# Fitting a nanobody to the thioredoxin domain of DsbD

A binder at this site has to cover exposed hydrophobic side chains while satisfying the backbone groups and charges around them, which lose water as the surfaces meet. The target is the thioredoxin domain of the thiol:disulfide interchange protein DsbD from Pseudomonas fluorescens, and the binder is a nanobody (VHH).

Target sequence: VTAHDAFTTVKSPAELQGALDSARAQGQWVLLDYYADWCVSCKIMEKTVFGQPQVLEALKDVRLLRLDVTLDNADGRELLSRYKVPGPPSMLWIGPDGSERRSQRITGEVDANAFLQRWTQTRE

Starting nanobody: EVQLVESGGRLVRTGGSLRLSCAASGDTDSIDIAGWFRQAPGKEREVVAEISSDGSKTWHADFVKGRFTISRDNAKNTVYLQMNSLKPEDTAVYYCAAIVWLGPDDFSIHWGQGTQVTVSS

Modelled complex:
């Protein structure tokens, strides 16, 4: 199983809001992964973090959303502005209450162990 | 195939400036030079800055924000890293990285050989 198979791609604010509403209704954690085709760190982590079975298992009940901001258009700019994110690589945690755990953002590249440590801290 | 060549690394004093260049040669139609990374001795590689294909979007790591600026000149197929206010902790081998597209959803990451930057006190 690859990150491609596990993540749902979102390209517009309406798609994001729908996914967030659905996750909240189900009491799910959400991982928002800001992504662009030009983001080397994103592509490295796709293989080295989200390609690891232990990471995917830890995230099995988490809604995984890829916010694709490759195109510099109004939708992509609004996706970034919603959480005041300057661009990929950035990962954000939205709790089951619909609120972001802002102190737990991951910016830049991390390895699988660091990612899992952050998730453990976030879910506490 | 495609070759990535970094240049510009050298010894510089704390507070100094340096500009790194990364140029691609060979079959460049399917390659996108997109970022600068660094690796200090005994440490893991870390991302420094990334840039979109047309240069309109950039990202810089917090530890270099305000000091380093990534840019590109697509006519020369070259990506730059302007490094100002250098500190001893910036000492590392600096690598450029490119995405080589093999198909719409298929890619590989290509790395240059690296250029040494040494910042003395």
């Amino acid at each position: 199983v690859t990150a491609h198979d596990a993540f749902t791609t979102v390209k517009s604010p309406a798609e994001l809001q729908g996914a967030l509403d659905s996750a909240r209704a189900q009491g799910q954690w959400v991982l928002l992964d800001y992504y662009a085709d030009w983001c080397v760190s994103c592509k490295i982590m796709e293989k080295t973090v989200f390609g690891q079975p232990q990471v995917l298992e830890a995230l099995k009940d988490v809604r995984l959303l890829r916010l694709d901001v490759t195109l510099d258009n109004a939708d992509g700019r609004e996706l970034l502005s919603r959480y005041k994110v300057p661009g990929p690589p950035s990962m954000l945690w939205i709790g089951p209450d619909g609120s972001e755990r802002r102190s737990q953002r991951i910016t830049g590249e991390v390895d699988a162990n660091a990612f899992l440590q952050r998730w453990t801290q976030t879910r506490e | 195939e495609v070759q990535l060549v970094e240049s510009g690394g050298r010894l510089v004093r704390t507070g100094g400036s340096l500009r790194l260049s990364c140029a691609a040669s060979g079959d460049t139609d399917s390659i996108d030079i997109a970022g600068w990374f660094r690796q200090a001795p005994g440490k893991e590689r870390e991302v420094v800055a990334e840039i979109s294909s047309d240069g309109s979007k950039t990202w810089h790591a917090d530890f270099v924000k305000g000091r380093f600026t990534i840019s590109r000149d697509n006519a020369k197929n070259t990506v730059y890293l302007q490094m100002n206010s250098l500190k001893p902790e910036d000492t590392a081998v600096y690598y450029c990285a490119a995405i080589v597209w093999l198909g719409p959803d298929d890619f590989s990451i290509h790395w240059g050989q690296g250029t040494q930057v040494t910042v003395s006190s």

Numbering is sequential along each chain and follows no antibody scheme. The site centers on target W38, C39, V40 and S41, with I44 alongside and the charged D37, K43, D72 and E109 around them. The nanobody meets it mainly with CDR2, CDR3 and framework residues.

Every structure here is predicted, and every effect comes from comparing computed interfaces, with nothing measured. Each step mutates the baseline, the best design up to that point.

## 1. A34N/K57R

In CDR1, A34 grazes target W38 and V40. In CDR2, K57 lies against target W38 and forms a salt bridge with D72. Compared with the baseline, the variant's predicted binding is far worse.

No reliable pose emerges, so there are no new contacts to read, and this step alone cannot assign the loss to either mutation.

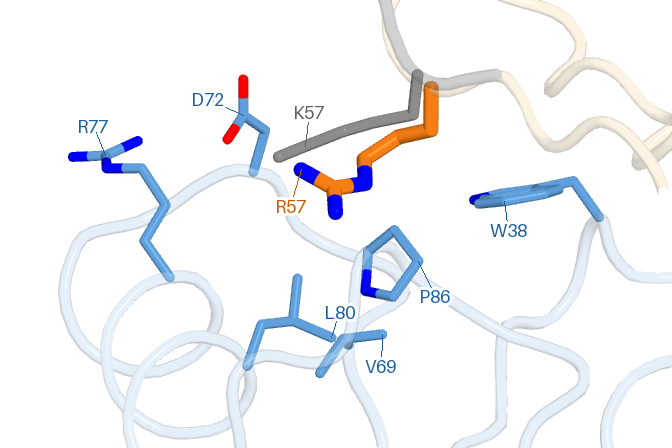
K57R, with the variant laid onto the earlier pose, shows the old side chain in gray, the new one in orange and target residues, including W38, V69 and D72, in blue. Dashes in these pictures mark polar contacts in a single prediction; some don't hold up in repeat predictions, and the text doesn't count them.

## 2. I51F

I51 of CDR2 makes only marginal contact with target W38. With I51F built in, the nanobody is expected to be a far looser partner.

The complex cannot be modelled with confidence. Since isoleucine has little contact to lose, the larger ring may instead disturb the nanobody's own packing beneath CDR2.

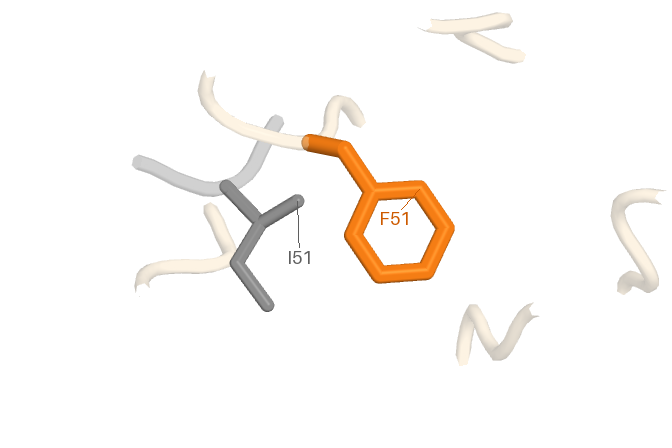
I51F is shown with no target residue close enough to be drawn.

## 3. I33G/A34N

I33 has no steady contact with the target, while A34 brushes target W38 and V40. The computed binding call is a large gain, and this pair enters the baseline.

G33 and N34 both touch those two residues only lightly. Elsewhere, binder E50 gains contact with target W38 and binder I109 with target I44, while binder A97 eases off target V40. Removing a branched side chain may let CDR1 settle and accommodate asparagine, although glycine is not tested alone.

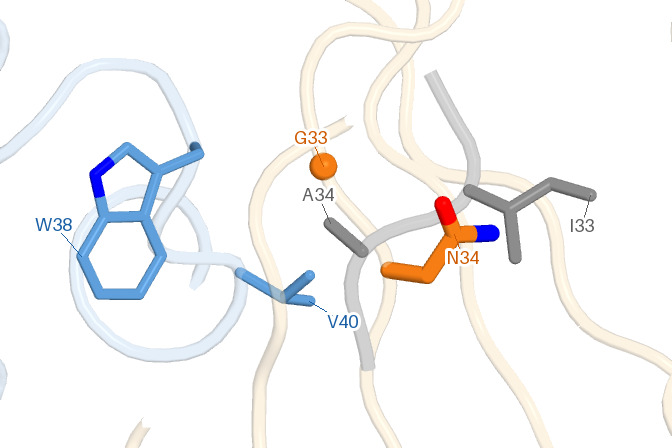
I33G and A34N are shown beside target W38 and V40.

## 4. K57M/D105G

K57 rests on target W38 and pairs with D72, and D105 in CDR3 contacts target H4. Predicted binding is equivalent to the baseline's, and neither mutation is kept.

M57 still lies against target W38 and D72 without the salt bridge, and G105 has no steady contact. Unless the two effects cancel, neither that charge pair nor the H4 contact seems essential.

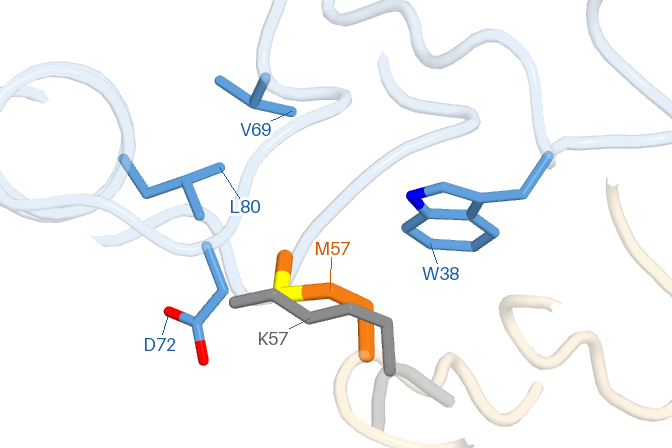
K57M is shown with target W38, V69, D72 and L80.

## 5. A97E

A97, at the base of CDR3, just reaches target V40. With glutamate here, the target is predicted to find the nanobody a much looser partner.

The variant has no dependable pose. A likely reason is that a longer, charged side chain fits poorly next to hydrophobic target V40 and I44, where a carboxylate would shed water without finding a partner.

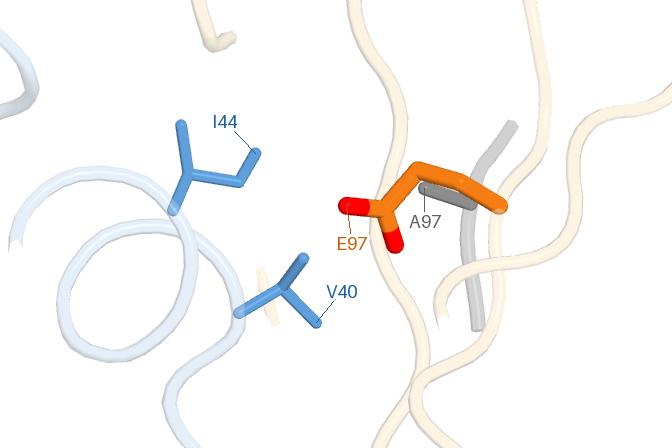
A97E is shown near target V40 and I44.

## 6. N34I/E50Y

N34 skims target W38 and V40. E50 contacts target W38, C39 and V40, and hydrogen-bonds to S41 and to the backbone of V40 and S41. The predicted call is a large loss.

No confident placement results. Backbone NH groups at the start of a helix are natural partners for a carboxylate, and tyrosine probably cannot take over that role. N34I may contribute too.

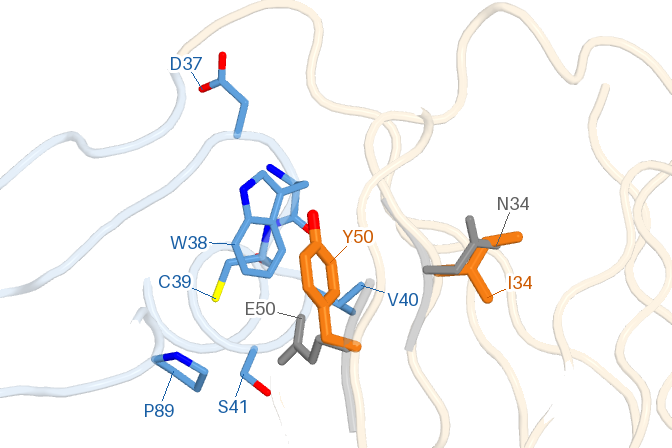
N34I/E50Y is laid onto the earlier pose near target W38, C39, V40 and S41.

## 7. G33I/N34V

G33 and N34 both sit at the edge of contact with target W38 and V40. Against the baseline, modelled binding is far worse.

The pose is too uncertain to supply contacts. As in step 1, isoleucine at 33 accompanies a residue larger than alanine at 34, a combination that may crowd CDR1.

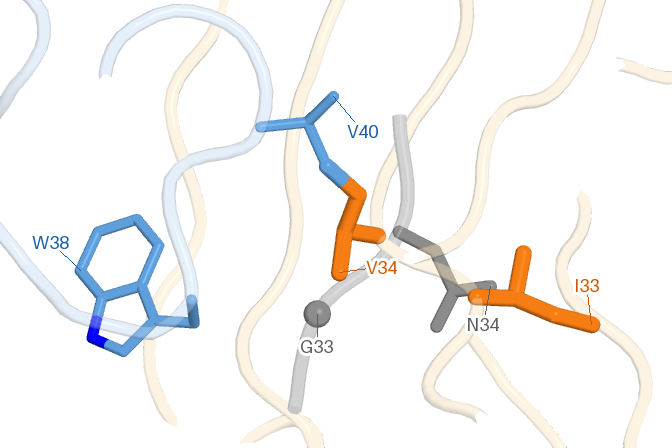
G33I and N34V are shown with target W38 and V40.

## 8. G35Q/S52N

G35 lightly touches target V40, and S52 rests against target W38. Introducing both mutations gives a far looser predicted partner.

Q35 contacts target V40 and hydrogen-bonds to S41 and E109, but the pose shifts and N52 hardly reaches target W38. Binder F37 loses target V40 and I44, and binder V47 loses target G108. Binder E50 and D105 also approach like charges, target E109 and E46 respectively. The new hydrogen bonds apparently cannot pay for this rearrangement.

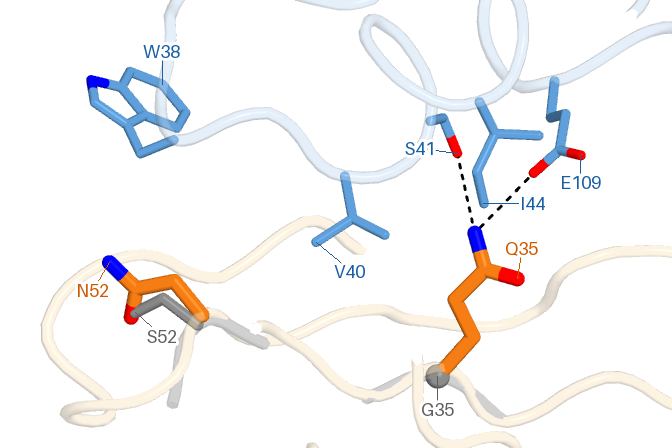
G35Q/S52N is shown near target W38, V40, S41 and E109, with the old binder laid onto the new pose.

## 9. N34V/S52M

N34 grazes target W38 and V40, while S52 leans on that same tryptophan. The computed call is a loss.

V34 and M52 make much the same contacts as their predecessors, and binder E50 loses its contact with target W38. These small differences do not clearly explain the result.

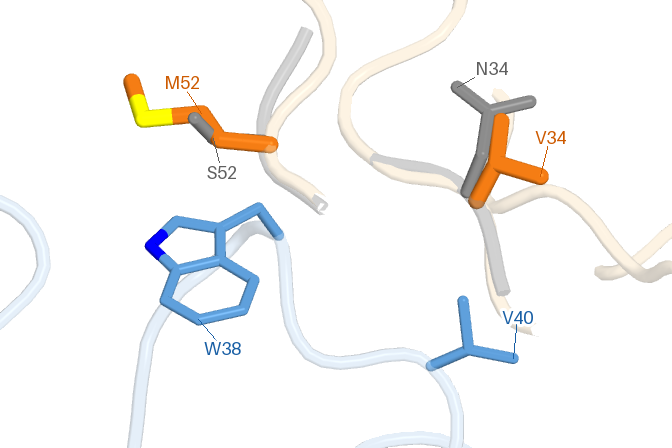
N34V and S52M are shown beside target W38 and V40.

## 10. G33A/N34S

Both CDR1 residues make only glancing contact with target W38 and V40. The variant's predicted binding is far worse than the baseline's.

A33 now presses on target W38, and S34 only brushes V40. Binder F107 gains a backbone hydrogen bond to target K47, but binder V47, E50 and W59 lose target E109, W38 and G108 respectively. Even a methyl group at 33 may change how the nanobody sits, though N34S could share the blame.

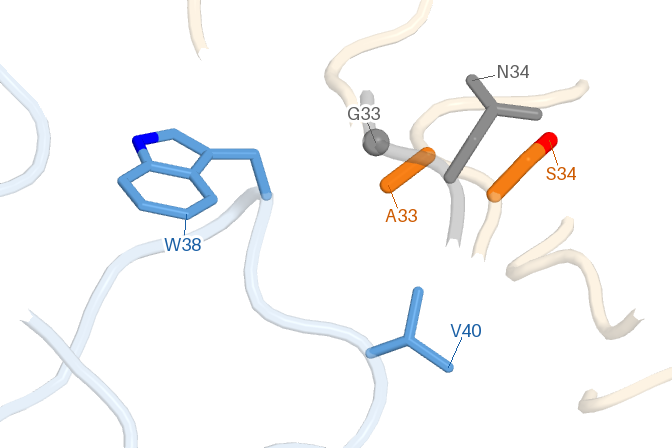
G33A and N34S are shown with target W38 and V40.

## 11. K57R

K57 lies along target W38 and makes its salt bridge with D72. With arginine in its place, the nanobody is expected to be a tighter partner, and K57R joins the baseline.

R57 still contacts both residues but trades the salt bridge for hydrogen bonds to the backbone of target V69 and T70. Its guanidinium group offers several donors to backbone carbonyls, which probably outweighs the contacts lost between binder E50 and target W38 and between binder I109 and target K43. The same mutation appears in step 1, so a losing pair can conceal a change that helps in another setting.

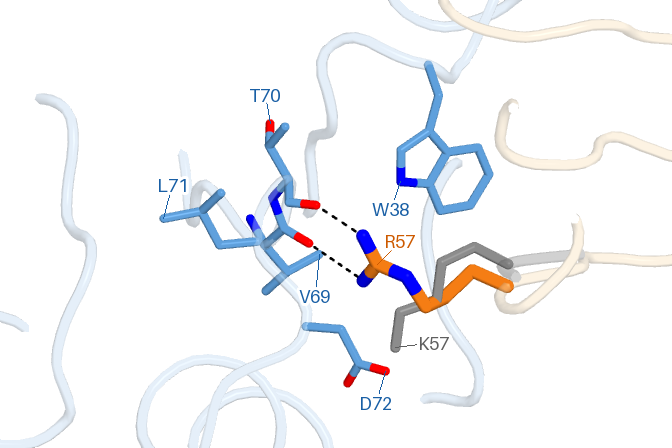
K57R is shown with target W38, V69, T70, L71 and D72.

## 12. E50F/W101L

E50 hydrogen-bonds to target V40 and S41. W101 in CDR3 contacts target D37 and K43 and bonds to the D37 backbone. The predicted call is a large loss.

No trustworthy pose is found. Neither new side chain can form hydrogen bonds, so the pair plausibly removes two polar anchors at once.

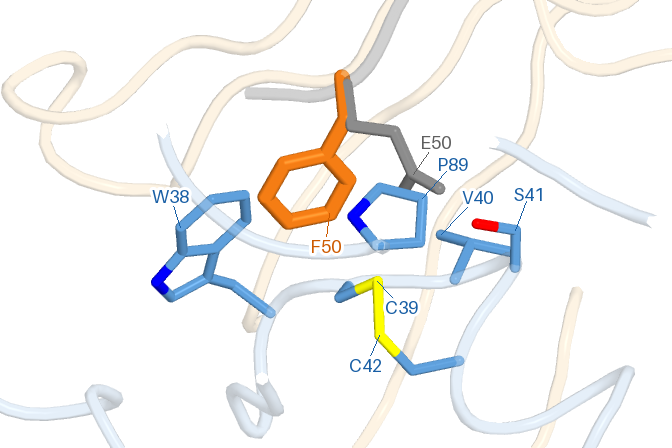
E50F is laid onto the earlier pose near target W38, C39, V40 and S41.

## 13. E50V/I51W

E50 sits against target C39 and V40 and bonds to V40 and S41, while I51 skims target W38. Compared with the baseline, computed binding is far worse.

The nanobody adopts a different pose, with V50 against target W38 and V40, and W51 just reaching V40. Hydrophobic contact seems a poor substitute for glutamate's hydrogen bonds, but step 2 suggests that an aromatic at 51 could be enough to cause the loss.

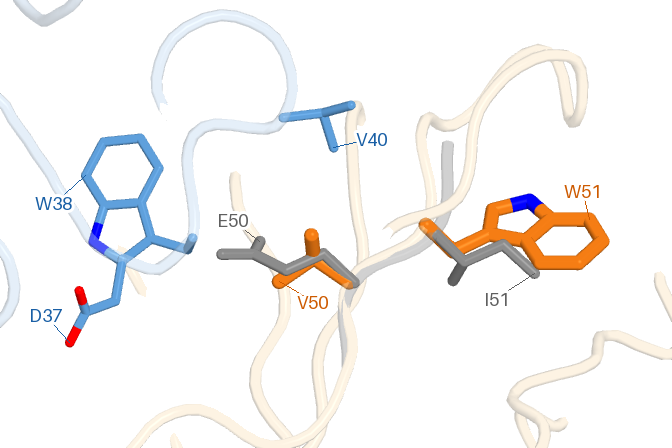
E50V/I51W is shown near target D37, W38 and V40, with the old binder laid onto the new pose.

## 14. R57N

R57 contacts target W38 and D72 and bonds to the backbone of V69 and T70. With asparagine here, the nanobody is predicted to be a looser partner.

N57 retains only target W38. Binder I99 gains target C39, but binder W101 loses its hold on target D37 and K43. Asparagine can donate hydrogen bonds, yet it is probably too short to reach arginine's partners.

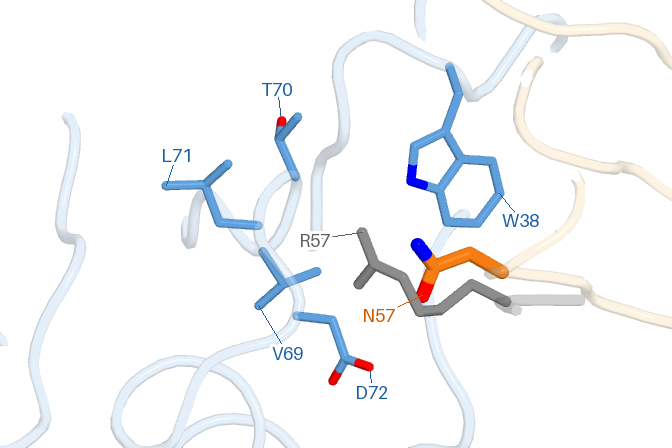
R57N is shown with target W38, V69, T70 and D72.

## 15. G33A/D105N

G33 lightly touches target W38 and V40, and D105 now only grazes target H4. The modelled call is a large loss.

N105 keeps that faint contact, while A33 again presses on target W38. Binder F107 gains target K47, but binder V47 loses target S41 and E109, and binder I99 loses target W38. The resemblance to step 10 points to alanine at 33, although neither step isolates it.

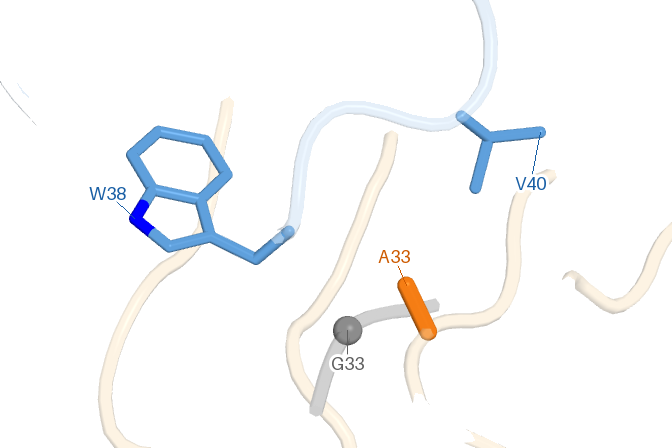
G33A is shown beside target W38 and V40.

## 16. R57Y/I99K

R57 reaches past target W38 and D72 to the backbone of V69 and T70, and I99 in CDR3 nestles against target W38, V40 and K43. Predicted binding falls far below the baseline's.

Y57 contacts target W38, G87 and P88, without arginine's hydrogen bonds. K99 bonds to the target D37 backbone as binder W101 loses that bond, but it leaves target W38 and V40 and puts a positive charge beside K43. Lost anchoring, lost hydrophobic cover and repulsion may all contribute.

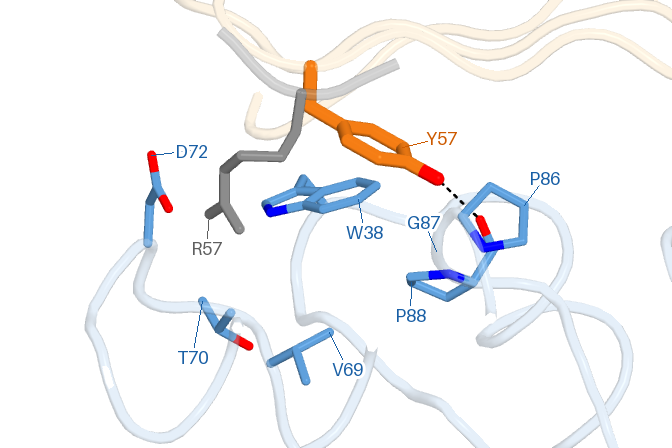
R57Y is shown with target W38, V69, T70, D72, G87 and P88.

## 17. F107Y

F107 in CDR3 lies against target K43. With tyrosine here, the nanobody is expected to be an essentially unchanged partner, so the baseline keeps phenylalanine.

Y107 preserves the contact and adds a hydrogen bond to the target K43 backbone. That bond may do little more than replace one made with water.

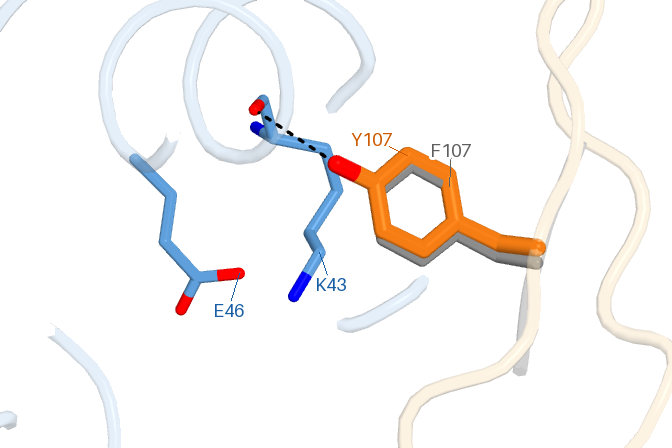
F107Y is shown with target K43 and E46.

## The resulting design

The best design carries I33G/A34N/K57R, from steps 3 and 11. Its interface is modelled with confidence, and its predicted binding is far better than that of the starting nanobody.

Final nanobody: EVQLVESGGRLVRTGGSLRLSCAASGDTDSIDGNGWFRQAPGKEREVVAEISSDGSRTWHADFVKGRFTISRDNAKNTVYLQMNSLKPEDTAVYYCAAIVWLGPDDFSIHWGQGTQVTVSS

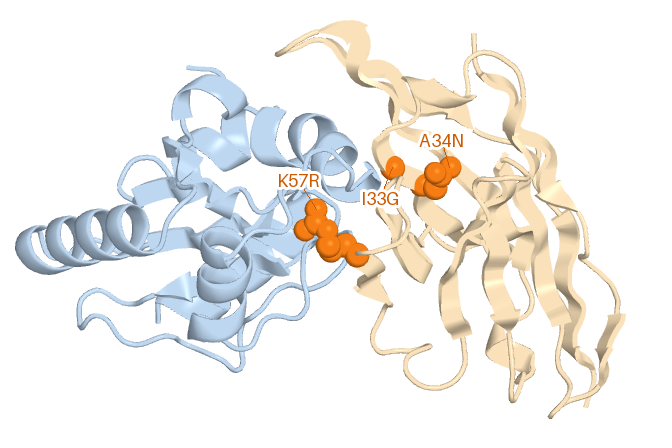
The whole final complex shows the target in pale blue and the binder in pale orange, with side chains that differ from the start as orange spheres.

## What this target wants from a binder

The predictions favor hydrophobic cover over target W38, V40 and I44, supplied by binder F37, I99, I109 and W111. Binder V47 and W59 extend the interface toward target G108, and binder R45 pairs with target E109.

They also favor side chains that reach the target's backbone: glutamate at 50 for target V40 and S41, tryptophan at 101 for target D37, and a long donor, arginine, at 57 for target V69 and T70. The evidence is cleanest at 57, since the other two change only alongside further mutations. In CDR1, the preferred pair is glycine at 33 with asparagine at 34, despite their faint contacts.

The predictions argue against an aromatic at binder position 51 and an acid at 97. With less certainty, they disfavor a side chain at 33, more bulk at 35 and 52, hydrophobic replacements at 50, and a positive charge at 99 beside target K43. An added hydrogen bond does not by itself promise better predicted binding, least of all when the framework loses its hydrophobic contacts in the process.